Biochemist: The target is a DUF2384 domain-containing protein from Desulfuromonas acetexigens: MDKRNGSRTRTSMPGQATESRDSMLRQVIAGLEELPNDASFTQIKAVLDLAALRTVPDPIRRRALEVFGGEEKTGEWLTTKIAVLGGQTPMDILISTEGEKEVLAILDRIEHGVFS

The starting binder is a nanobody: EVQLLESGGGLVQAGDSLRLSCAASGRTFSDYNMGWFRQAPGKEREFVAAISSSDGSTYYADSVKGRFTISRDNAKNTVYLQMNSLKPEDTAIYYCAAASASNMRGFGTPLAYLYWGQGTQVTVSS

Modelled complex:
Amino acid sequence: MDKRNGSRTRTSMPGQATESRDSMLRQVIAGLEELPNDASFTQIKAVLDLAALRTVPDPIRRRALEVFGGEEKTGEWLTTKIAVLGGQTPMDILISTEGEKEVLAILDRIEHGVFS
Amino acid sequence: EVQLLESGGGLVQAGDSLRLSCAASGRTFSDYNMGWFRQAPGKEREFVAAISSSDGSTYYADSVKGRFTISRDNAKNTVYLQMNSLKPEDTAIYYCAAASASNMRGFGTPLAYLYWGQGTQVTVSS
Repeated sequence: MDKRNGSRTRTSMPGQATESRDSMLRQVIAGLEELPNDASFTQIKAVLDLAALRTVPDPIRRRALEVFGGEEKTGEWLTTKIAVLGGQTPMDILISTEGEKEVLAILDRIEHGVFS
Repeated sequence: EVQLLESGGGLVQAGDSLRLSCAASGRTFSDYNMGWFRQAPGKEREFVAAISSSDGSTYYADSVKGRFTISRDNAKNTVYLQMNSLKPEDTAIYYCAAASASNMRGFGTPLAYLYWGQGTQVTVSS
């Protein structure tokens, strides 16, 4: 539950990050429960990728889907370590406003082929 | 995960041809745009060629246009780079890469590629 009964502060409170992690955890658990006991690593990874996609901020989700063209590919990118982030995943840095700006800049560079 | 394994590199003379192969493991190979990059000693990794997963469109660096041809065989989960009229300047480690980006204009930057092979050496002597 987001802290909607607090001040009108929309993004400066830690409750939004905690709510997003709780939501992702619930989605992962639900998705894993639908898998057979002998599910492959690929099937498990797909559950994690989709959960990540559904929990990132809307601006990130929309931009990434536009760039990658599909939920599976977008989720995969969000959860994969990339060198430009020093071996972190996009999900790892999306917990801060600066990380959100960095991810958006990377997405723009990918779509337009511009490196800076 | 997609694992990529390049093969077909070697030592050849200027003017010779070589065909590189990149075998992909995974059922989603046909969903990825595929590219070839190369890296000469002391230089940055540079774009060579790319092929779209959606319509098979191909793209080439200016330095290889007319000499190199990229192709893919989705039944074999393999992408190829046919290299004709090789020059000493083509000497490099050649890397295969898989991209998730839908925008093929980004194909020229390594940033657009999520998975990479280990590389295969091509050496062209004069």

How does it sit, numbering each chain sequentially?

Structural biologist: Mostly on its CDR3 loop. Binder Ser100 and Ala101 meet target Lys73 and Phe68, while binder Leu111 and Leu114 cover largely hydrophobic patches. Binder Tyr115 and CDR1's Tyr32 both hydrogen-bond to target Glu76. All structures and binding changes here are computed predictions, not observations.

Biochemist: What about Asp31→Ile in CDR1? The aspartate's backbone hydrogen-bonds to target Lys73.

Structural biologist: It underperforms the start in silico. No reliable pose emerges, though losing a negative charge beside lysine may matter.

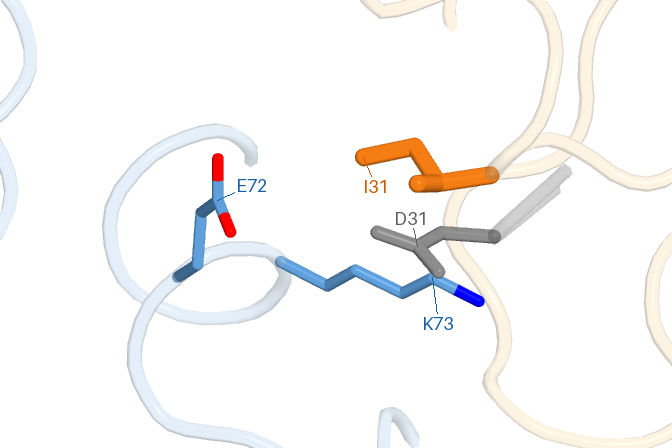
Asp31→Ile near target Glu72 and Lys73, with the old side chain gray, the new one orange and target residues blue. These views use one predicted model apiece and draw its polar contacts as dashes; only those that persist from model to model count as bonds in the text.

Biochemist: And Leu114→Phe? The leucine rests against target Glu76, Trp77 and Thr80.

Structural biologist: The predicted effect is strongly negative. The mutant cannot be placed with confidence; perhaps the rigid ring is too bulky.

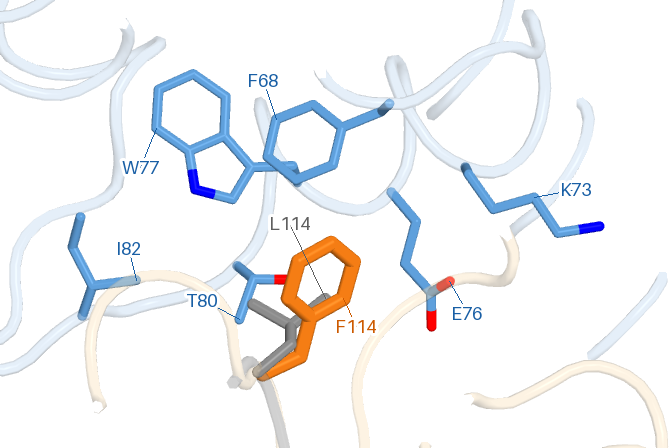
Leu114→Phe with target Glu76, Trp77, Thr80 and Ile82.

Biochemist: Binder Ser102 only grazes target Phe68 and Gly69. What does Ser102→Val do?

Structural biologist: It outperforms the start in silico and is carried forward. Valine sits against both residues, probably offering the phenyl ring a better nonpolar partner. Binder Phe47 also gains contact with target Phe115.

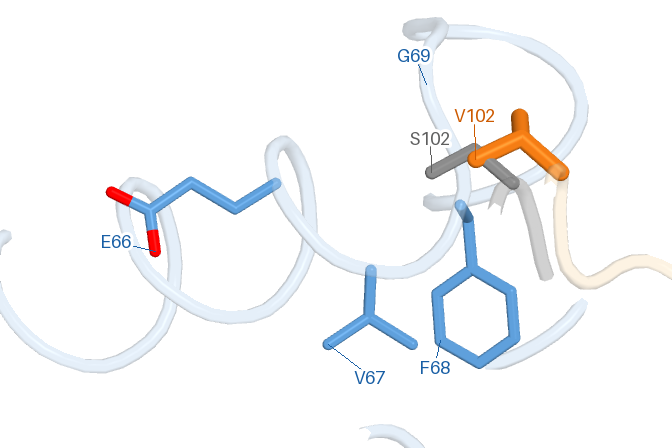
Ser102→Val with target Val67, Phe68 and Gly69.

Biochemist: And Ser100→Leu, where serine touches target Lys73?

Structural biologist: The predicted effect is positive, so the edit stays. Leucine reaches target Phe68, Lys73, Glu76 and Trp77, and its backbone hydrogen-bonds to Lys73. Filling this space seems to outweigh some packing lost by neighbouring binder residues.

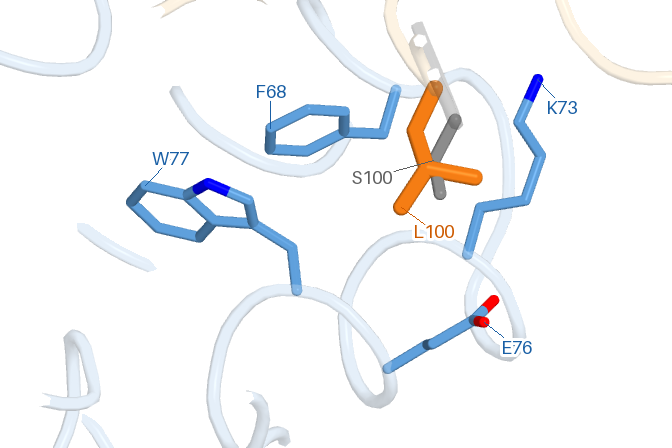
Ser100→Leu with target Phe68, Lys73, Glu76 and Trp77.

Biochemist: Binder Tyr115 hydrogen-bonds to target Glu76 and leans on it and Thr80. How does Tyr115→Phe fare?

Structural biologist: In silico it greatly underperforms the best design so far, leaving no dependable pose. Only the hydroxyl is removed, which suggests its bond to the carboxylate matters.

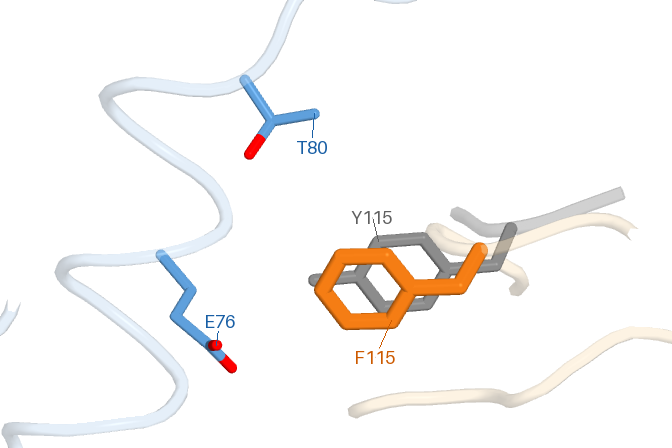
Tyr115→Phe with target Glu76 and Thr80.

Biochemist: What about Leu111→Tyr? That leucine now contacts target Leu85, Ile106, Arg109 and Ile110.

Structural biologist: Its predicted effect is negative. Tyrosine touches target Val84 and hydrogen-bonds to Arg109, but loses Leu85, Ile106 and Ile110. The polar bond apparently cannot repay the lost hydrophobic packing.

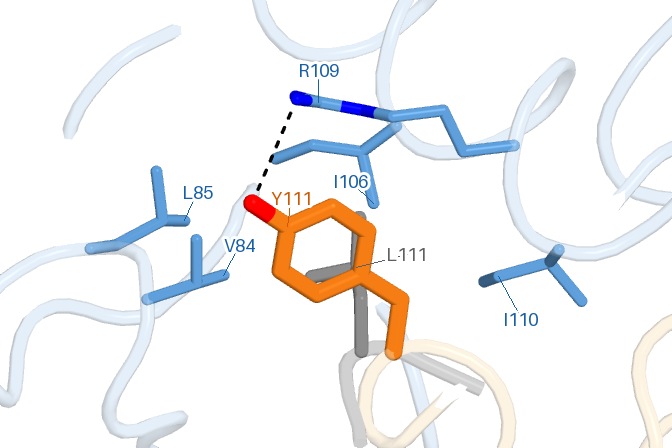
Leu111→Tyr with target Val84, Leu85, Ile106, Arg109 and Ile110.

Biochemist: And Leu114→Tyr, with leucine currently against target Trp77, Thr80 and Ile82?

Structural biologist: This mutant underperforms by a wide margin in silico. Its placement is uncertain, as with phenylalanine, hinting that aromatic rings fit poorly here.

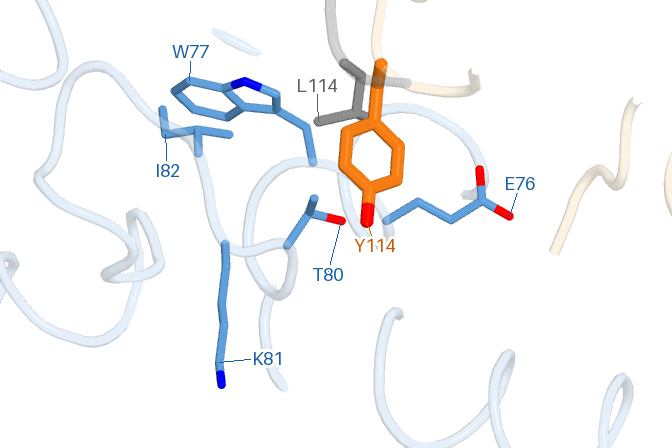
Leu114→Tyr with target Trp77, Thr80 and Ile82.

Biochemist: Take Arg27→Gln + Pro110→Phe. The arginine has no stable contact, and the proline brushes target Val84.

Structural biologist: Together they have a large negative predicted effect. Neither new residue engages steadily, and binder Leu111 and Leu114 lose target Leu85 and Ile82, respectively. Proline may brace CDR3, but the two edits cannot be separated.

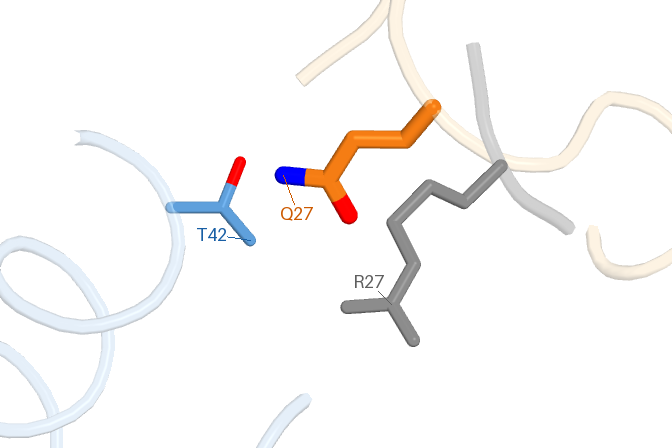
Arg27→Gln with target Thr42.

Biochemist: Binder Gly106 skims target Ile110 through Gly113. What happens with Gly106→Asn?

Structural biologist: It underperforms in silico. Asparagine only grazes target Glu111 and His112, and binder Leu111 and Leu114 lose some packing, despite gains elsewhere. Glycine's small size or backbone freedom may help the loop settle.

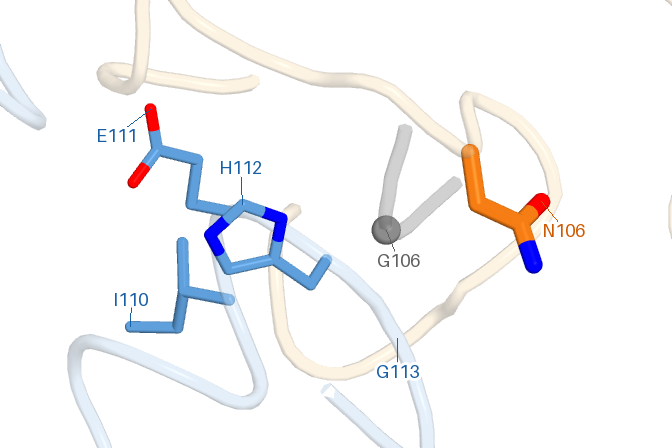
Gly106→Asn with target Ile110, Glu111, His112 and Gly113.

Biochemist: How about Tyr115→Leu, replacing the ring that meets target Glu76 and Thr80?

Structural biologist: The predicted effect is sharply negative, and no trustworthy pose results. Like phenylalanine, leucine has no side-chain donor for the glutamate, a plausible cause.

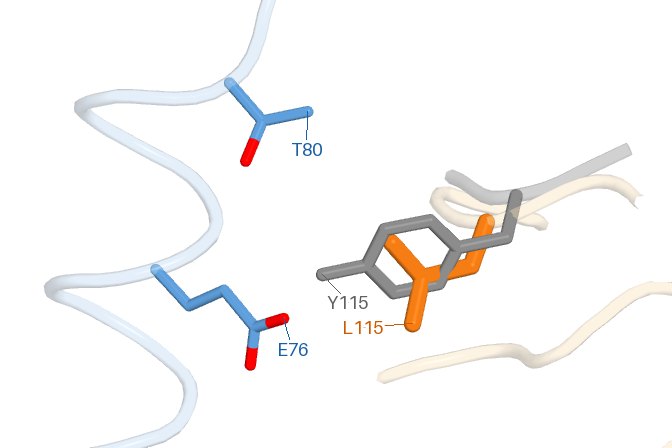
Tyr115→Leu with target Glu76 and Thr80.

Biochemist: And Leu114→Met, at the contact with target Trp77, Thr80 and Ile82?

Structural biologist: It outperforms in silico and becomes the best design so far. Methionine keeps those partners and adds target Glu76, while binder Trp116 gains target Val84, though binder Leu100 and Leu111 shed some contacts. A flexible, unbranched chain probably adapts where rings cannot.

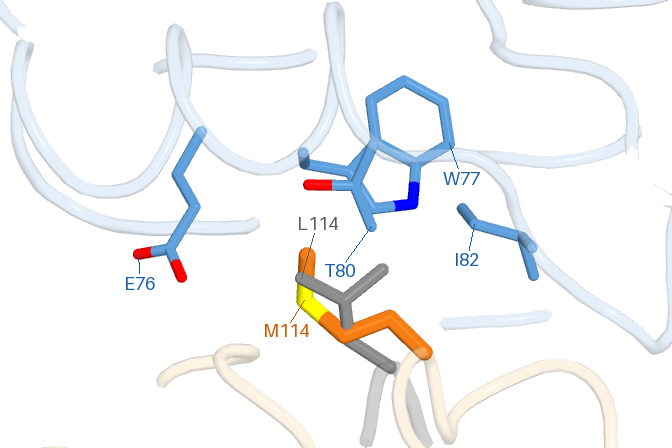
Leu114→Met with target Glu76, Trp77, Thr80 and Ile82.

Biochemist: What of Tyr59→Phe + Asn103→Ser? The CDR2 tyrosine makes no lasting contact, and the asparagine just reaches target Glu111.

Structural biologist: The predicted effect is about neutral, and neither edit is kept. Phenylalanine stays unengaged and serine's contact is equally faint, so both positions look peripheral.

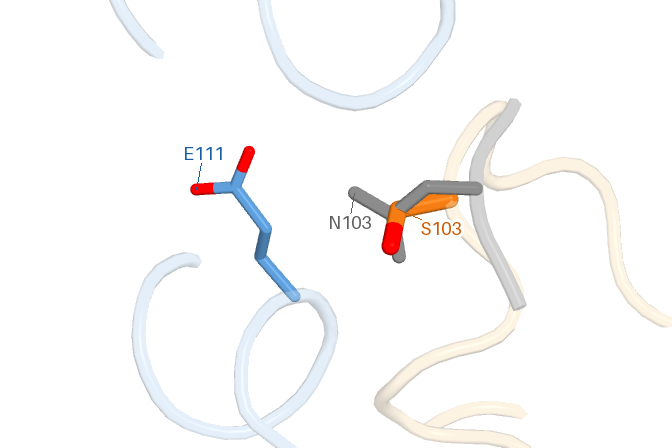
Asn103→Ser with target Glu111.

Biochemist: Consider Asp31→Asn + Leu111→Ala. The aspartate lies against target Lys73, the leucine against target Ile106 and Arg109.

Structural biologist: The pair underperforms in silico. Asparagine merely brushes target Glu72 and Lys73, and alanine hardly reaches target Arg109 and Ile110. Lost charge, lost hydrophobic bulk or both could be responsible.

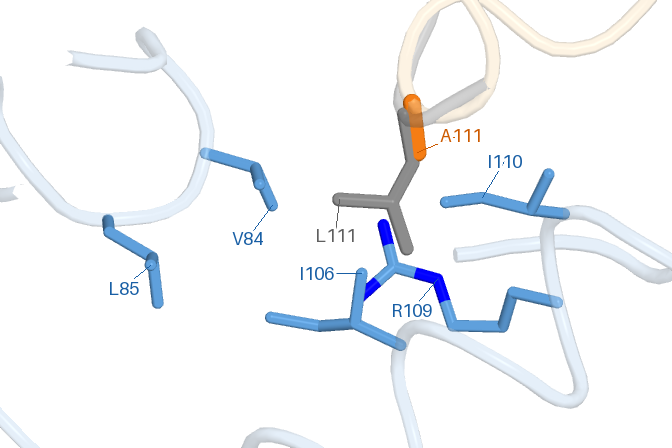
Leu111→Ala with target Ile106, Arg109 and Ile110.

Biochemist: Binder Leu100 now touches target Phe68, Lys73 and Glu76. What does Leu100→Phe give?

Structural biologist: A strongly negative predicted effect. The ring keeps the same partners, but binder Tyr32 loses its hydrogen bond to target Glu76. Crowding may disturb that bond, although the contacts hardly explain so large a drop.

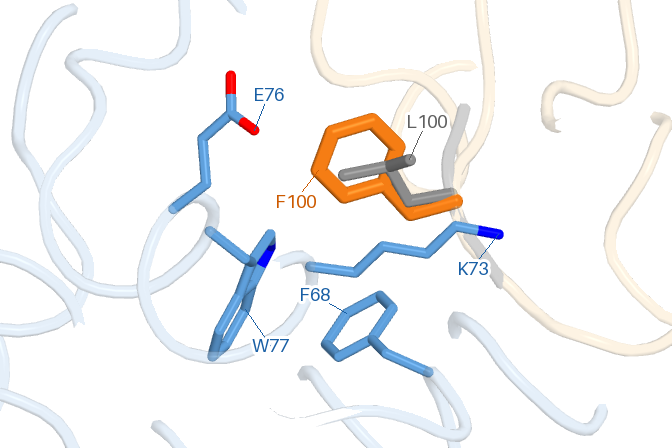
Leu100→Phe with target Phe68, Lys73, Glu76 and Trp77.

Biochemist: And Ala50→Phe + Leu111→Ile? The CDR2 alanine has no consistent contact, while the leucine meets target Ile106 and Arg109.

Structural biologist: This mutant outperforms the best design so far in silico, and both edits are kept. Isoleucine holds those partners and adds target Val84 and Leu85, and binder Arg105 gains a backbone-to-backbone hydrogen bond with target Glu111. Isoleucine's branching may suit the patch. Binder Phe50 stays unengaged but could support the loop, so neither edit earns sole credit.

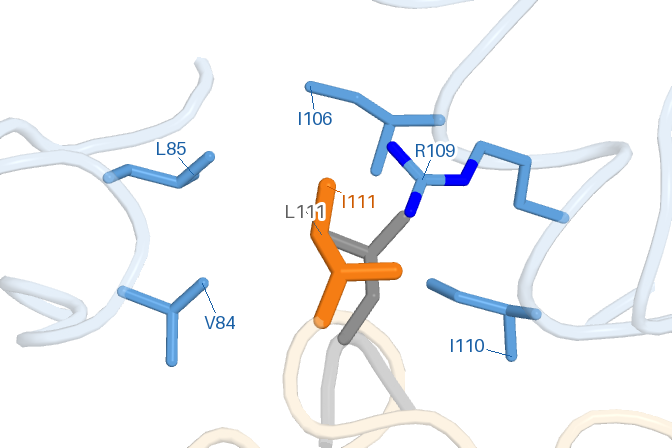
Leu111→Ile with target Val84, Leu85, Ile106 and Arg109.

Biochemist: What about Tyr115→Arg? The tyrosine still bonds to target Glu76 and rests on Thr80.

Structural biologist: The predicted effect is negative, so tyrosine stays. Arginine only skims target Thr80 and forms no salt bridge with Glu76. The site seems to need a well-positioned donor more than an opposite charge.

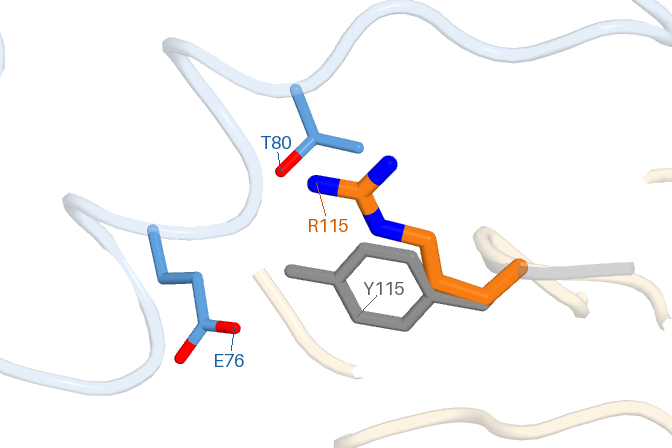
Tyr115→Arg with target Glu76 and Thr80.

Biochemist: Which design is best overall?

Structural biologist: The one carrying Ala50→Phe + Ser100→Leu + Ser102→Val + Leu111→Ile + Leu114→Met. It far outperforms the start in silico, with a confidently predicted interface.

Its sequence is: EVQLLESGGGLVQAGDSLRLSCAASGRTFSDYNMGWFRQAPGKEREFVAFISSSDGSTYYADSVKGRFTISRDNAKNTVYLQMNSLKPEDTAIYYCAAALAVNMRGFGTPIAYMYWGQGTQVTVSS

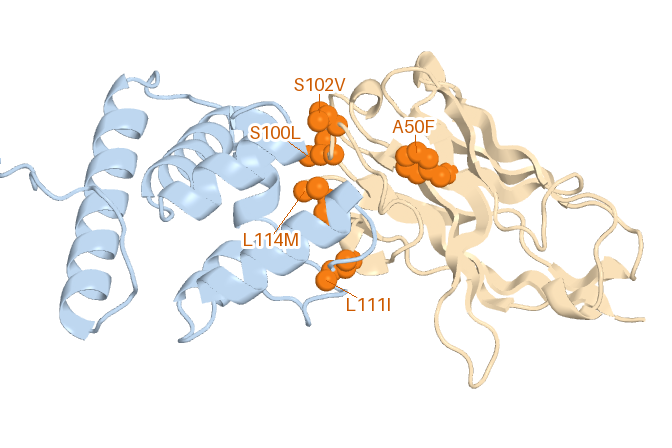
The whole final complex, with the target pale blue, the binder pale orange and side chains that differ from the start as orange spheres.

Biochemist: So what does this target want from a binder?

Structural biologist: The predictions favor medium-sized, nonaromatic hydrophobic side chains along CDR3. Binder Leu100 and Val102 cover target Phe68; binder Ile111 meets target Val84, Leu85, Ile106 and Arg109; and flexible binder Met114 fits against target Trp77, Thr80 and Ile82. They also favor keeping binder Tyr32 and Tyr115 as hydrogen-bond donors to target Glu76, binder Asp31 beside target Lys73, and the loop's Gly106 and possibly Pro110. They argue against aromatic rings at binder positions 100, 111 and 114, probably against shrinking 111, and against replacing the tyrosine at 115.